Interviewer: The target is the RCK C-terminal domain of YidE, a putative transport protein from Escherichia coli O8: DTSLSTKGTDLRVERVVVTNENVLGKRIRDLHFKERYDVVISRLNRAGVELVASGDISLQFGDILNLVGRPSAIDAVANVLGN

The starting binder is a nanobody: QLQLVESGGGLVQPGGSLRLSCEASGFTSSNINSGWYRQAPGKQRELVAYINSSGKIYYADSVKGRFTISRDNAKNTVYLQMNSLRPEDTAIYYCAKNVKKNGKVTDQYWGKGTPVTVSS

This is the structural model for those sequences.
């Protein structure tokens, strides 16, 4: 159980680096990770600076995202991000 | 003690070249992504070049064709060859490494930086 666990769901927090050219420049809201995977981006680290992961932020290469979700869903999102 | 030490910075005229080195110590180097970043006065630090553990490389648009990242695993060193330097390349250059386990980032390390000045 983590601080992010809700209603008995097995939620994990994992960090994944953005390396897929196909997602560069896309806004977090436009990736639809919550709708498609039930995965939330809770934090973003850009060039060593921690940022709140608002939906208005566009992804850049090398961004490190804190992903919250079920392990298999996080792995699917990691493949989309390139990691 | 895990350390990253950058070297190779200095003063160079426009059109010149420098080779930056990032020597790592204390790392068990199997699943590590490396990047070069820079921060100009009054600006945010930005990614310049990146090489992941499998050798995939990325360059910022502003440096494509002029800068080359490479690595020498036997020396635990990552390089940035900077050619055709311009005054706007003036910045402190930082090396960073991300350690991964099971495809996820577990640790991030930064060097102290090496200054580069491009001025006539």
């Amino acid at each position: 159980d983590t601080s992010l666990s809700t209603k008995g769901t097995d939620l994990r927090v994992e960090r994944v680096v953005v390396t897929n050219e196909n997602v560069l420049g896309k806004r977090i809201r436009d990736l639809h990770f919550k709708e498609r995977y039930d995965v939330v981006i809770s934090r973003l680290n850009r060039a060593g600076v921690e940022l709140v992961a608002s939906g208005d932020i566009s992804l850049q290469f090398g961004d490190i995202l804190n992903l919250v979700g079920r392990p298999s869903a996080i792995d699917a999102v990691a493949n989309v991000l390139g990691n | 003690q895990l350390q990253l030490v950058e070297s190779g910075g200095g003063l160079v005229q426009p059109g010149g070249s420098l080779r930056l080195s990032c020597e790592a110590s204390g790392f068990t180097s199997s699943n590590i992504n490396s990047g070069w970043y820079r921060q100009a006065p009054g600006k945010q630090r930005e990614l310049v070049a990146y090489i992941n553990s499998s050798g995939k490389i990325y360059y910022a648009d502003s440096v494509k064709g002029r800068f080359t990242i490479s690595r020498d695993n036997a020396k635990n060193t990552v390089y940035l060859q900077m050619n055709s330097l311009r005054p706007e390349d003036t910045a402190i250059y930082y090396c960073a490494k991300n350690v991964k386990k099971n495809g996820k980032v577990t640790d991030q390390y930064w060097g102290k930086g090496t200054p580069v000045t491009v001025s006539s």

Where do they meet?

Designer: On the target's strands and neighboring loops and helices. Numbering is sequential along each chain, not by an antibody scheme. Binder Leu47, with Tyr50 and Tyr58 of CDR2, gathers around target Phe61, while binder Lys56 hydrogen-bonds to the target's Thr19 backbone. Framework residues Tyr37, Arg45 and Trp110 cover target Ala47. In CDR3, the Gly103 backbone bonds to target Asn83, Lys104 forms a salt bridge with target Asp75, and Val105 pairs backbones with target Arg15. Every structure here, and every gain, loss or tie, is computed rather than measured.

Interviewer: What does K56H+G103T+V105W do?

Designer: It is predicted to impair binding severely. The mutant cannot be placed reliably, so its contacts are unknown. All three original residues make hydrogen bonds to the target, which altered reach or added bulk could disturb, but no single substitution can be blamed.

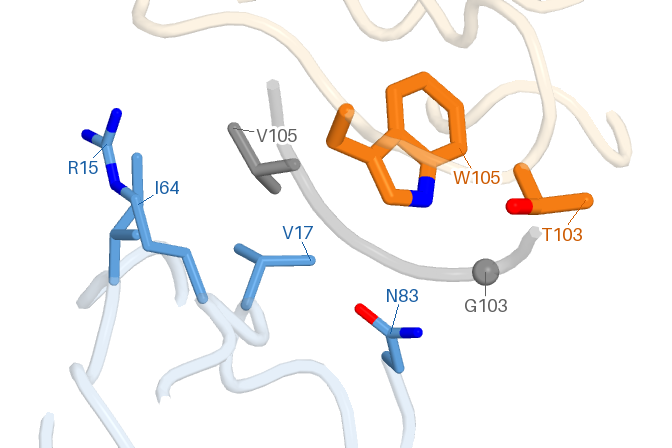
V105W and G103T laid onto the starting pose, with old side chains gray, new ones orange, and target Arg15, Val17, Ile64 and Asn83 blue. These views use one predicted model apiece and draw its polar contacts as dashes; only those that persist from model to model count as bonds in the text.

Interviewer: And S29F+N102G+K104R?

Designer: That mutant comes out ahead in the prediction and becomes the incumbent, the design to build on. Arg104 keeps the salt bridge to target Asp75 and adds one to Glu14, though it loses contact with Val16. Binder Lys100 gains a hydrogen bond to the target's Asn83 backbone, and Val105 meets target Val17. Binder positions 29 and 102 make no lasting contact before or after, but the credit cannot be divided.

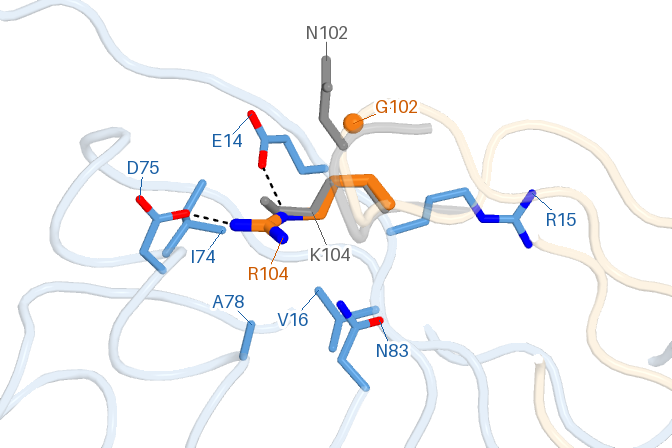
K104R and N102G, with target Glu14, Val16, Asp75 and Asn83.

Interviewer: What about adding N33V+Y50A+R104Y?

Designer: The calculation strongly disfavors it. Val33 rests against target Val17, and Ala50 still reaches target Phe61, though without a ring. Tyr104 trades both salt bridges for packing and a hydrogen bond to target Asp75. Hydrogen bonds to target Ala47 and Asn83 also vanish. The new contacts apparently cannot repay these losses.

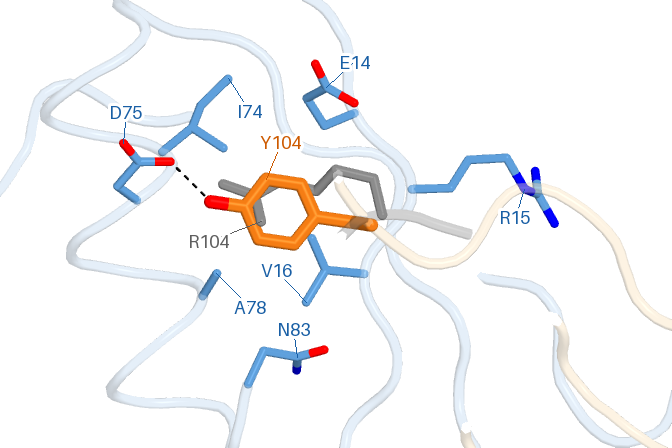
R104Y among target Glu14, Val16, Asp75, Ala78 and Asn83.

Interviewer: How does Y50F+R104K+Q108L fare?

Designer: It is inferior by the score. Phe50 stays against target Phe61, Leu108 meets target Ile64, and Lys104 bridges only to target Asp75. Binder Asp107 gains a salt bridge with target Arg15, while binder Arg45 loses its bond to the target's Ala47 backbone. Which substitution costs most is unresolved.

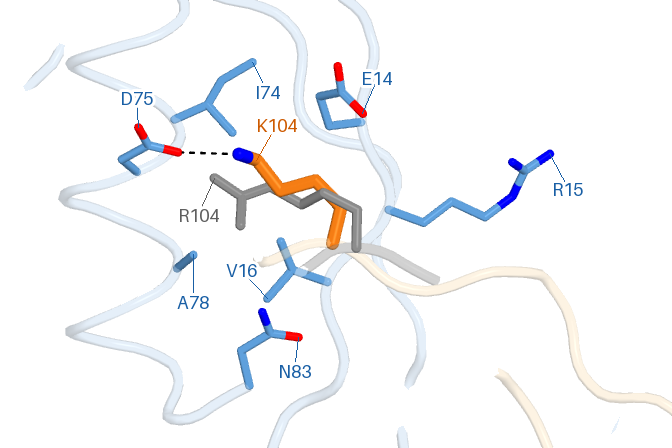
R104K beside target Glu14 and Asp75.

Interviewer: What happens with T106V alone?

Designer: The score is essentially level, so it is not kept. Unlike the threonine, Val106 makes a backbone hydrogen bond to target Arg15, but binder Val105 slips off target Val17. These shifts may offset each other.

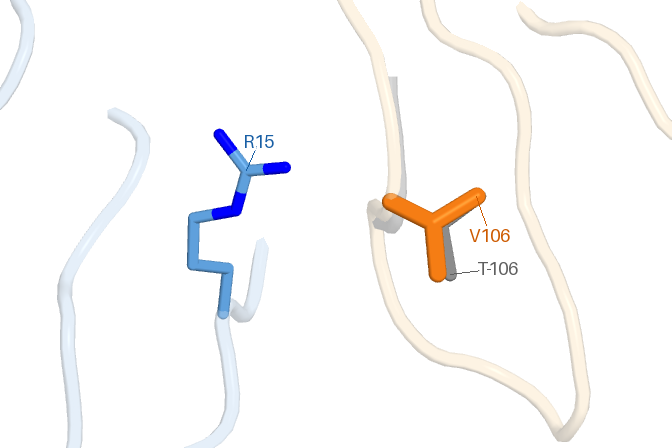
T106V next to target Arg15.

Interviewer: And R104L?

Designer: It comes out behind in the prediction. Leucine still lies against target Glu14 but cannot form salt bridges with it or Asp75. As a lone substitution, it suggests that this acidic patch prefers a positive charge to plain hydrophobic bulk.

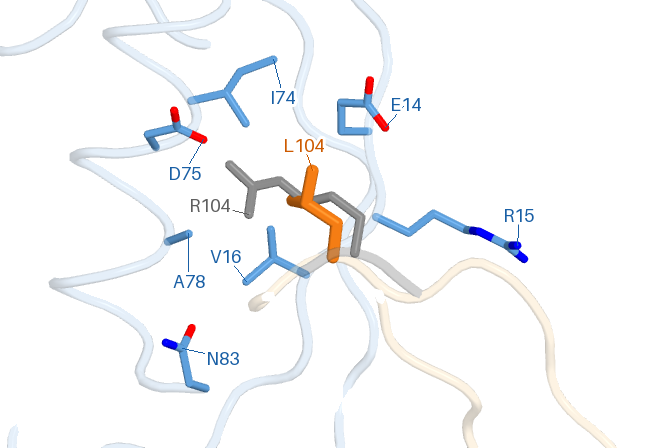
R104L beside target Glu14 and Asp75.

Interviewer: What does D107E change?

Designer: Predicted binding stays about the same, and the incumbent stands. The longer glutamate just grazes target Arg15, where aspartate has no persistent contact. Nearby, the binder gains contact with target Val16 and loses it with Val17.

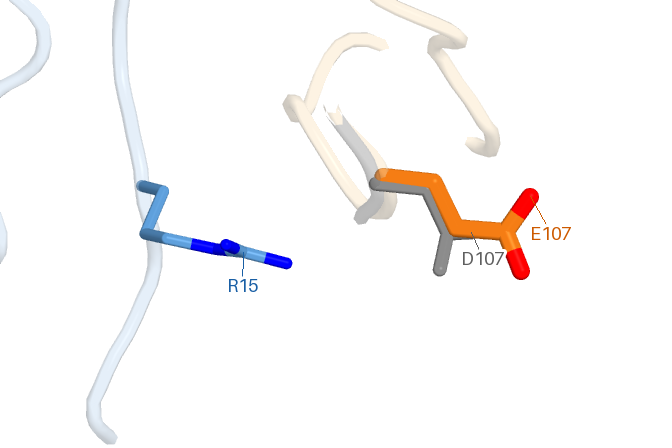
D107E near target Arg15.

Interviewer: How about N52T?

Designer: This mutant is superior by the score and becomes the incumbent. Asn52 has no stable partner on the target, whereas Thr52 nestles against target Thr19, plausibly helped by its methyl group. Binder Tyr58 now also reaches target Leu24, and Arg104 reaches target Val16, although binder Lys100 loses its hydrogen bond. A closer fit around CDR2 is a likely explanation.

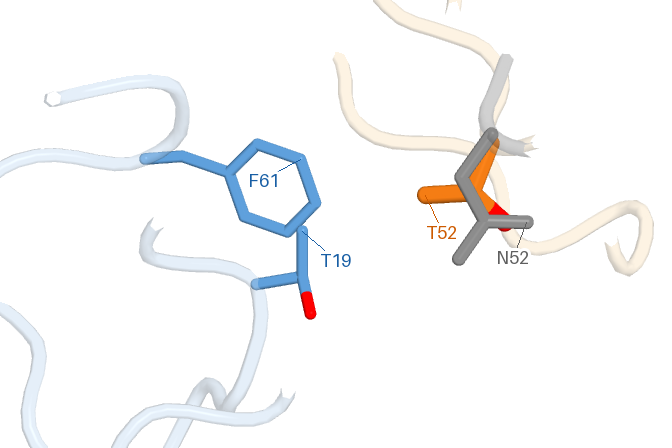
N52T with target Thr19 and Phe61.

Interviewer: And D107E on this new background?

Designer: The calculation is again indifferent. Neither side chain engages the target consistently, and Asp107 stays.

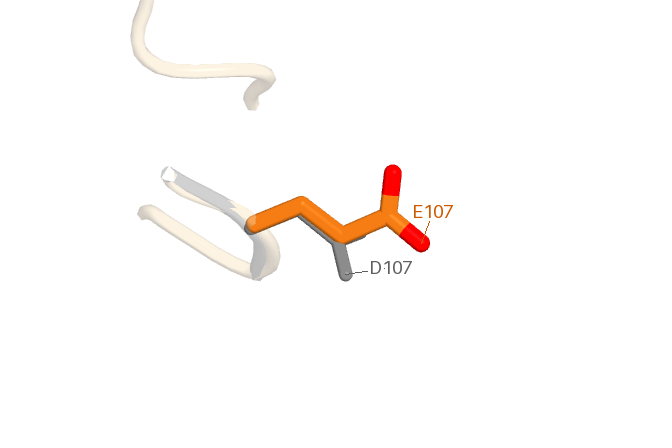
D107E, with no target residue close enough to draw.

Interviewer: What about R104K by itself?

Designer: It roughly ties in the prediction, so Arg104 remains. Lysine keeps the packing against target Glu14 and Val16 and the bridge to Asp75. The bridge to Glu14 goes, as does the contact between binder Tyr58 and target Leu24. Neither seems essential, which cautions against crediting arginine alone for the earlier gain.

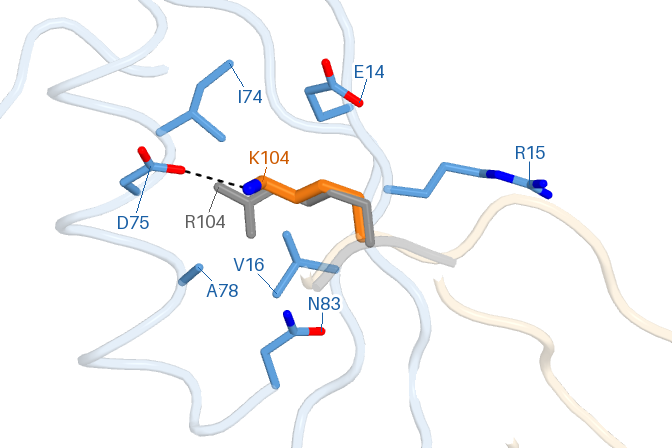
R104K with target Glu14, Val16 and Asp75.

Interviewer: Where does S54G land?

Designer: About even by the score, and it is not carried forward. Neither serine nor glycine holds on to the target. Binder Val105 and Thr106 gain backbone hydrogen bonds to target Arg15, without evident benefit.

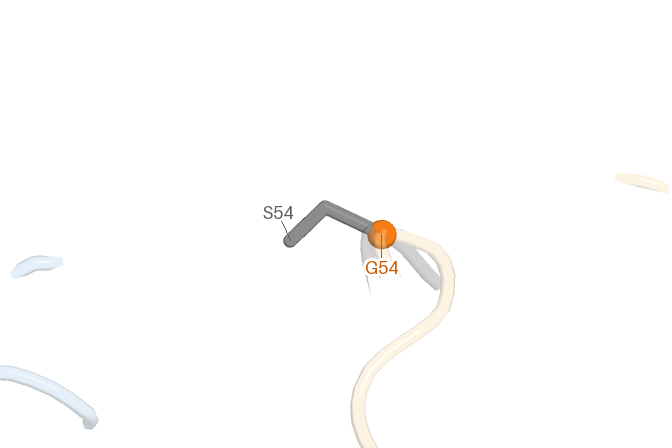
S54G, with no target residue within drawing distance.

Interviewer: And V105P?

Designer: It is predicted to impair binding. Val105 pairs with the backbone of target Arg15 and lies against Arg15, Val17 and Ile64; proline retains only the packing with Arg15. Its ring removes the amide hydrogen and restricts the backbone, which probably spoils pairing with the target strand. Binder Gly103 also loses its bond to target Asn83.

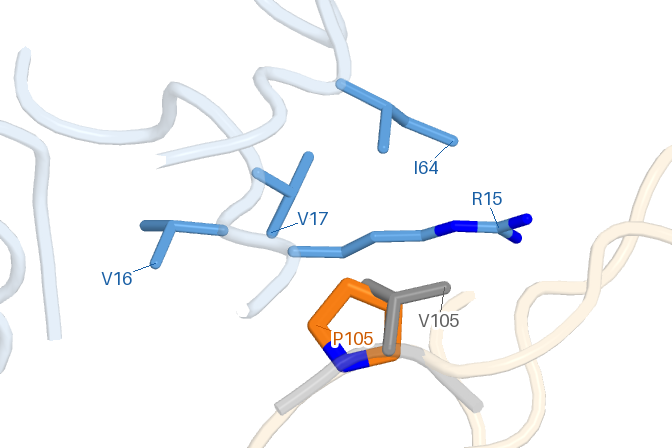
V105P beside target Arg15, Val16, Val17 and Ile64.

Interviewer: What is the effect of Y58V?

Designer: The mutant falls far behind in the prediction. Tyrosine spans target Leu24 and Phe61, while valine reaches only Phe61, and binder Arg45 loses its bond to target Ala47. Since R104K sheds the Leu24 contact harmlessly, the cost may lie more in removing a broad aromatic surface beside Phe61.

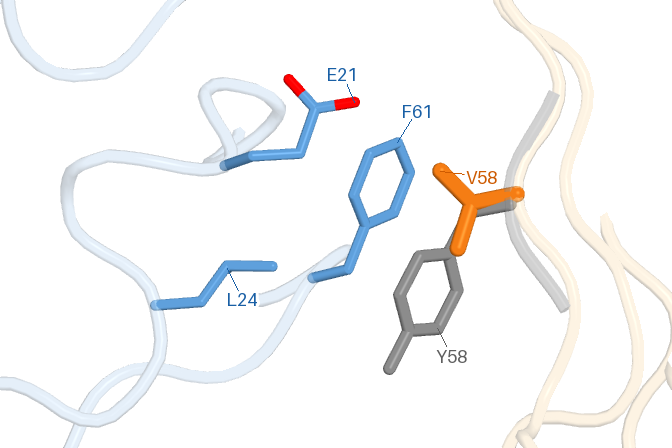
Y58V with target Glu21, Leu24 and Phe61.

Interviewer: How does Y50L+Y58L+G103A compare?

Designer: It is heavily disfavored by the calculation. Both leucines touch target Phe61, but the contact with Leu24 is gone. Ala103 only skims the surface and lacks glycine's backbone bond to target Asn83. Leucines may replace flat rings poorly, and the methyl group may displace CDR3, but the effects are not separable.

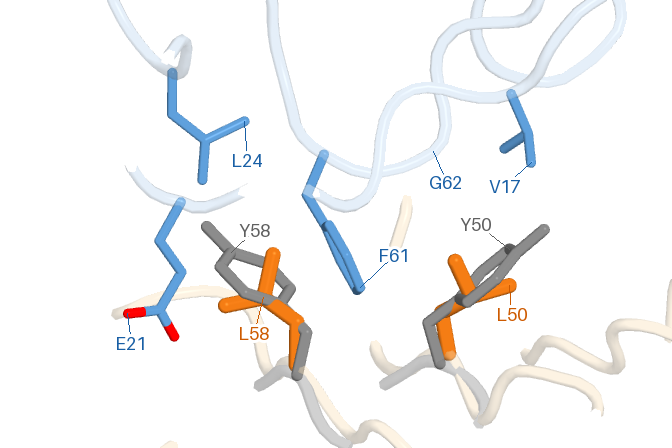
Y58L and Y50L with target Val17, Leu24 and Phe61.

Interviewer: And S30T+S54G+R104K?

Designer: There is no appreciable change in the score, so the incumbent holds. Binder positions 30 and 54 remain unengaged. Lys104 gives up the bridge to target Glu14 but keeps the one to Asp75, again suggesting that either positive residue serves.

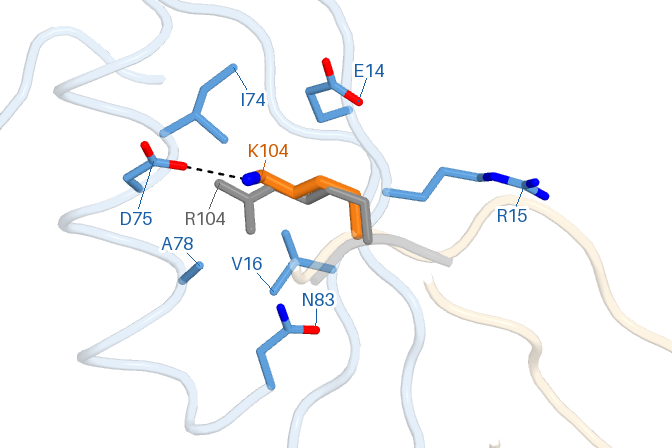
R104K near target Glu14, Val16 and Asp75.

Interviewer: What of Y58I+R104Y+Q108R?

Designer: By the score it is greatly inferior. Ile58 keeps target Phe61 and exchanges Leu24 for Thr19, while Arg108 settles against target Ile64. Tyr104 hydrogen-bonds to target Asp75 but forms no salt bridge, and binder Arg45 loses its bond to target Ala47. Removing both the ring at 58 and the charge at 104 probably outweighs the added contacts, in line with the single mutants.

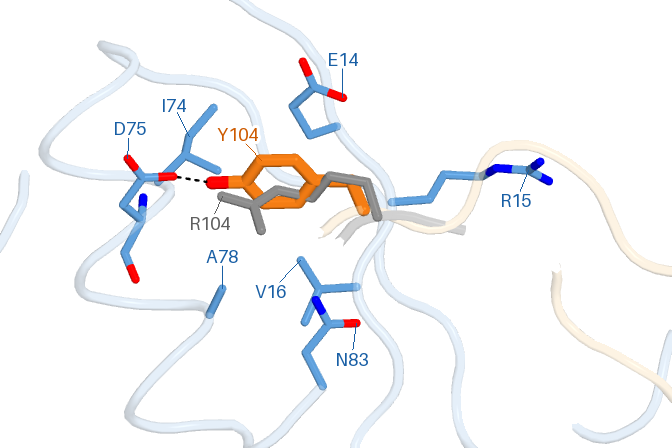
R104Y among target Glu14, Val16, Ile74 and Asp75.

Interviewer: And Y50L+T52S+Y58T?

Designer: It is predicted to impair binding sharply. Leu50 and Thr58 still meet target Phe61, but Leu24 is out of reach. Ser52, lacking threonine's methyl group, merely brushes target Thr19, and binder Lys56 loses its bond to that residue's backbone. CDR2 seems to loosen, though each substitution's share is unknown.

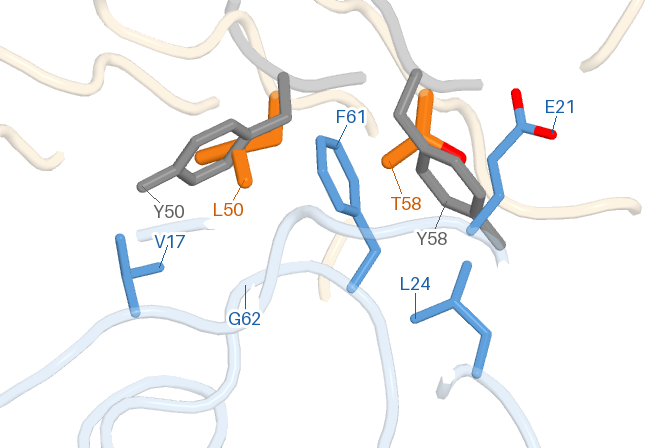
Y58T and Y50L with target Val17, Leu24 and Phe61.

Interviewer: Which design is best overall?

Designer: The one carrying S29F+N52T+N102G+K104R, which comes out far ahead of the start in the prediction and has a confidently modelled interface.

Its sequence is: QLQLVESGGGLVQPGGSLRLSCEASGFTFSNINSGWYRQAPGKQRELVAYITSSGKIYYADSVKGRFTISRDNAKNTVYLQMNSLRPEDTAIYYCAKNVKKGGRVTDQYWGKGTPVTVSS

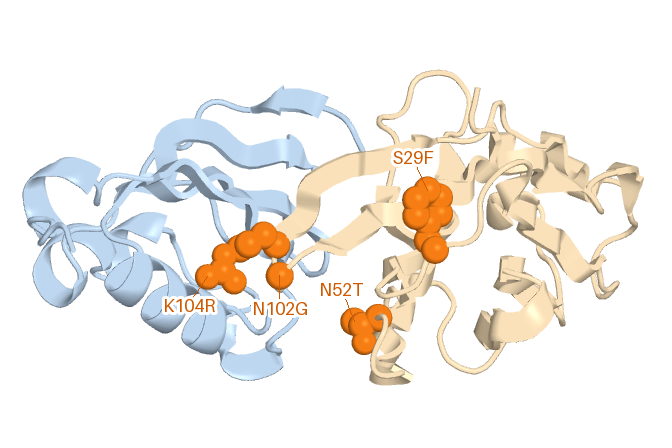
The whole final complex, with the target pale blue, the binder pale orange and side chains that differ from the start as orange spheres.

Interviewer: So what does this target want from a binder?

Designer: In CDR2, the predictions favor an aromatic Tyr58 beside target Phe61 and Leu24, and a compact Thr52 against target Thr19. Tyr50 looks worth keeping, although it changes only in combinations. In CDR3, they favor arginine or lysine at 104, facing target Asp75 and Glu14, and a residue like Val105 that can pair backbones with target Arg15 while offering a small hydrophobic side chain.

The favored design also retains the hydrogen bonds of binder Lys56 and Gly103, neither varied alone, and the unaltered framework contacts from Tyr37, Arg45, Leu47 and Trp110. The modest substitutions at binder positions 54, 106 and 107 make little difference. The calculation disfavors smaller, nonaromatic side chains at 58, uncharged ones at 104 and proline at 105, even when new contacts appear elsewhere.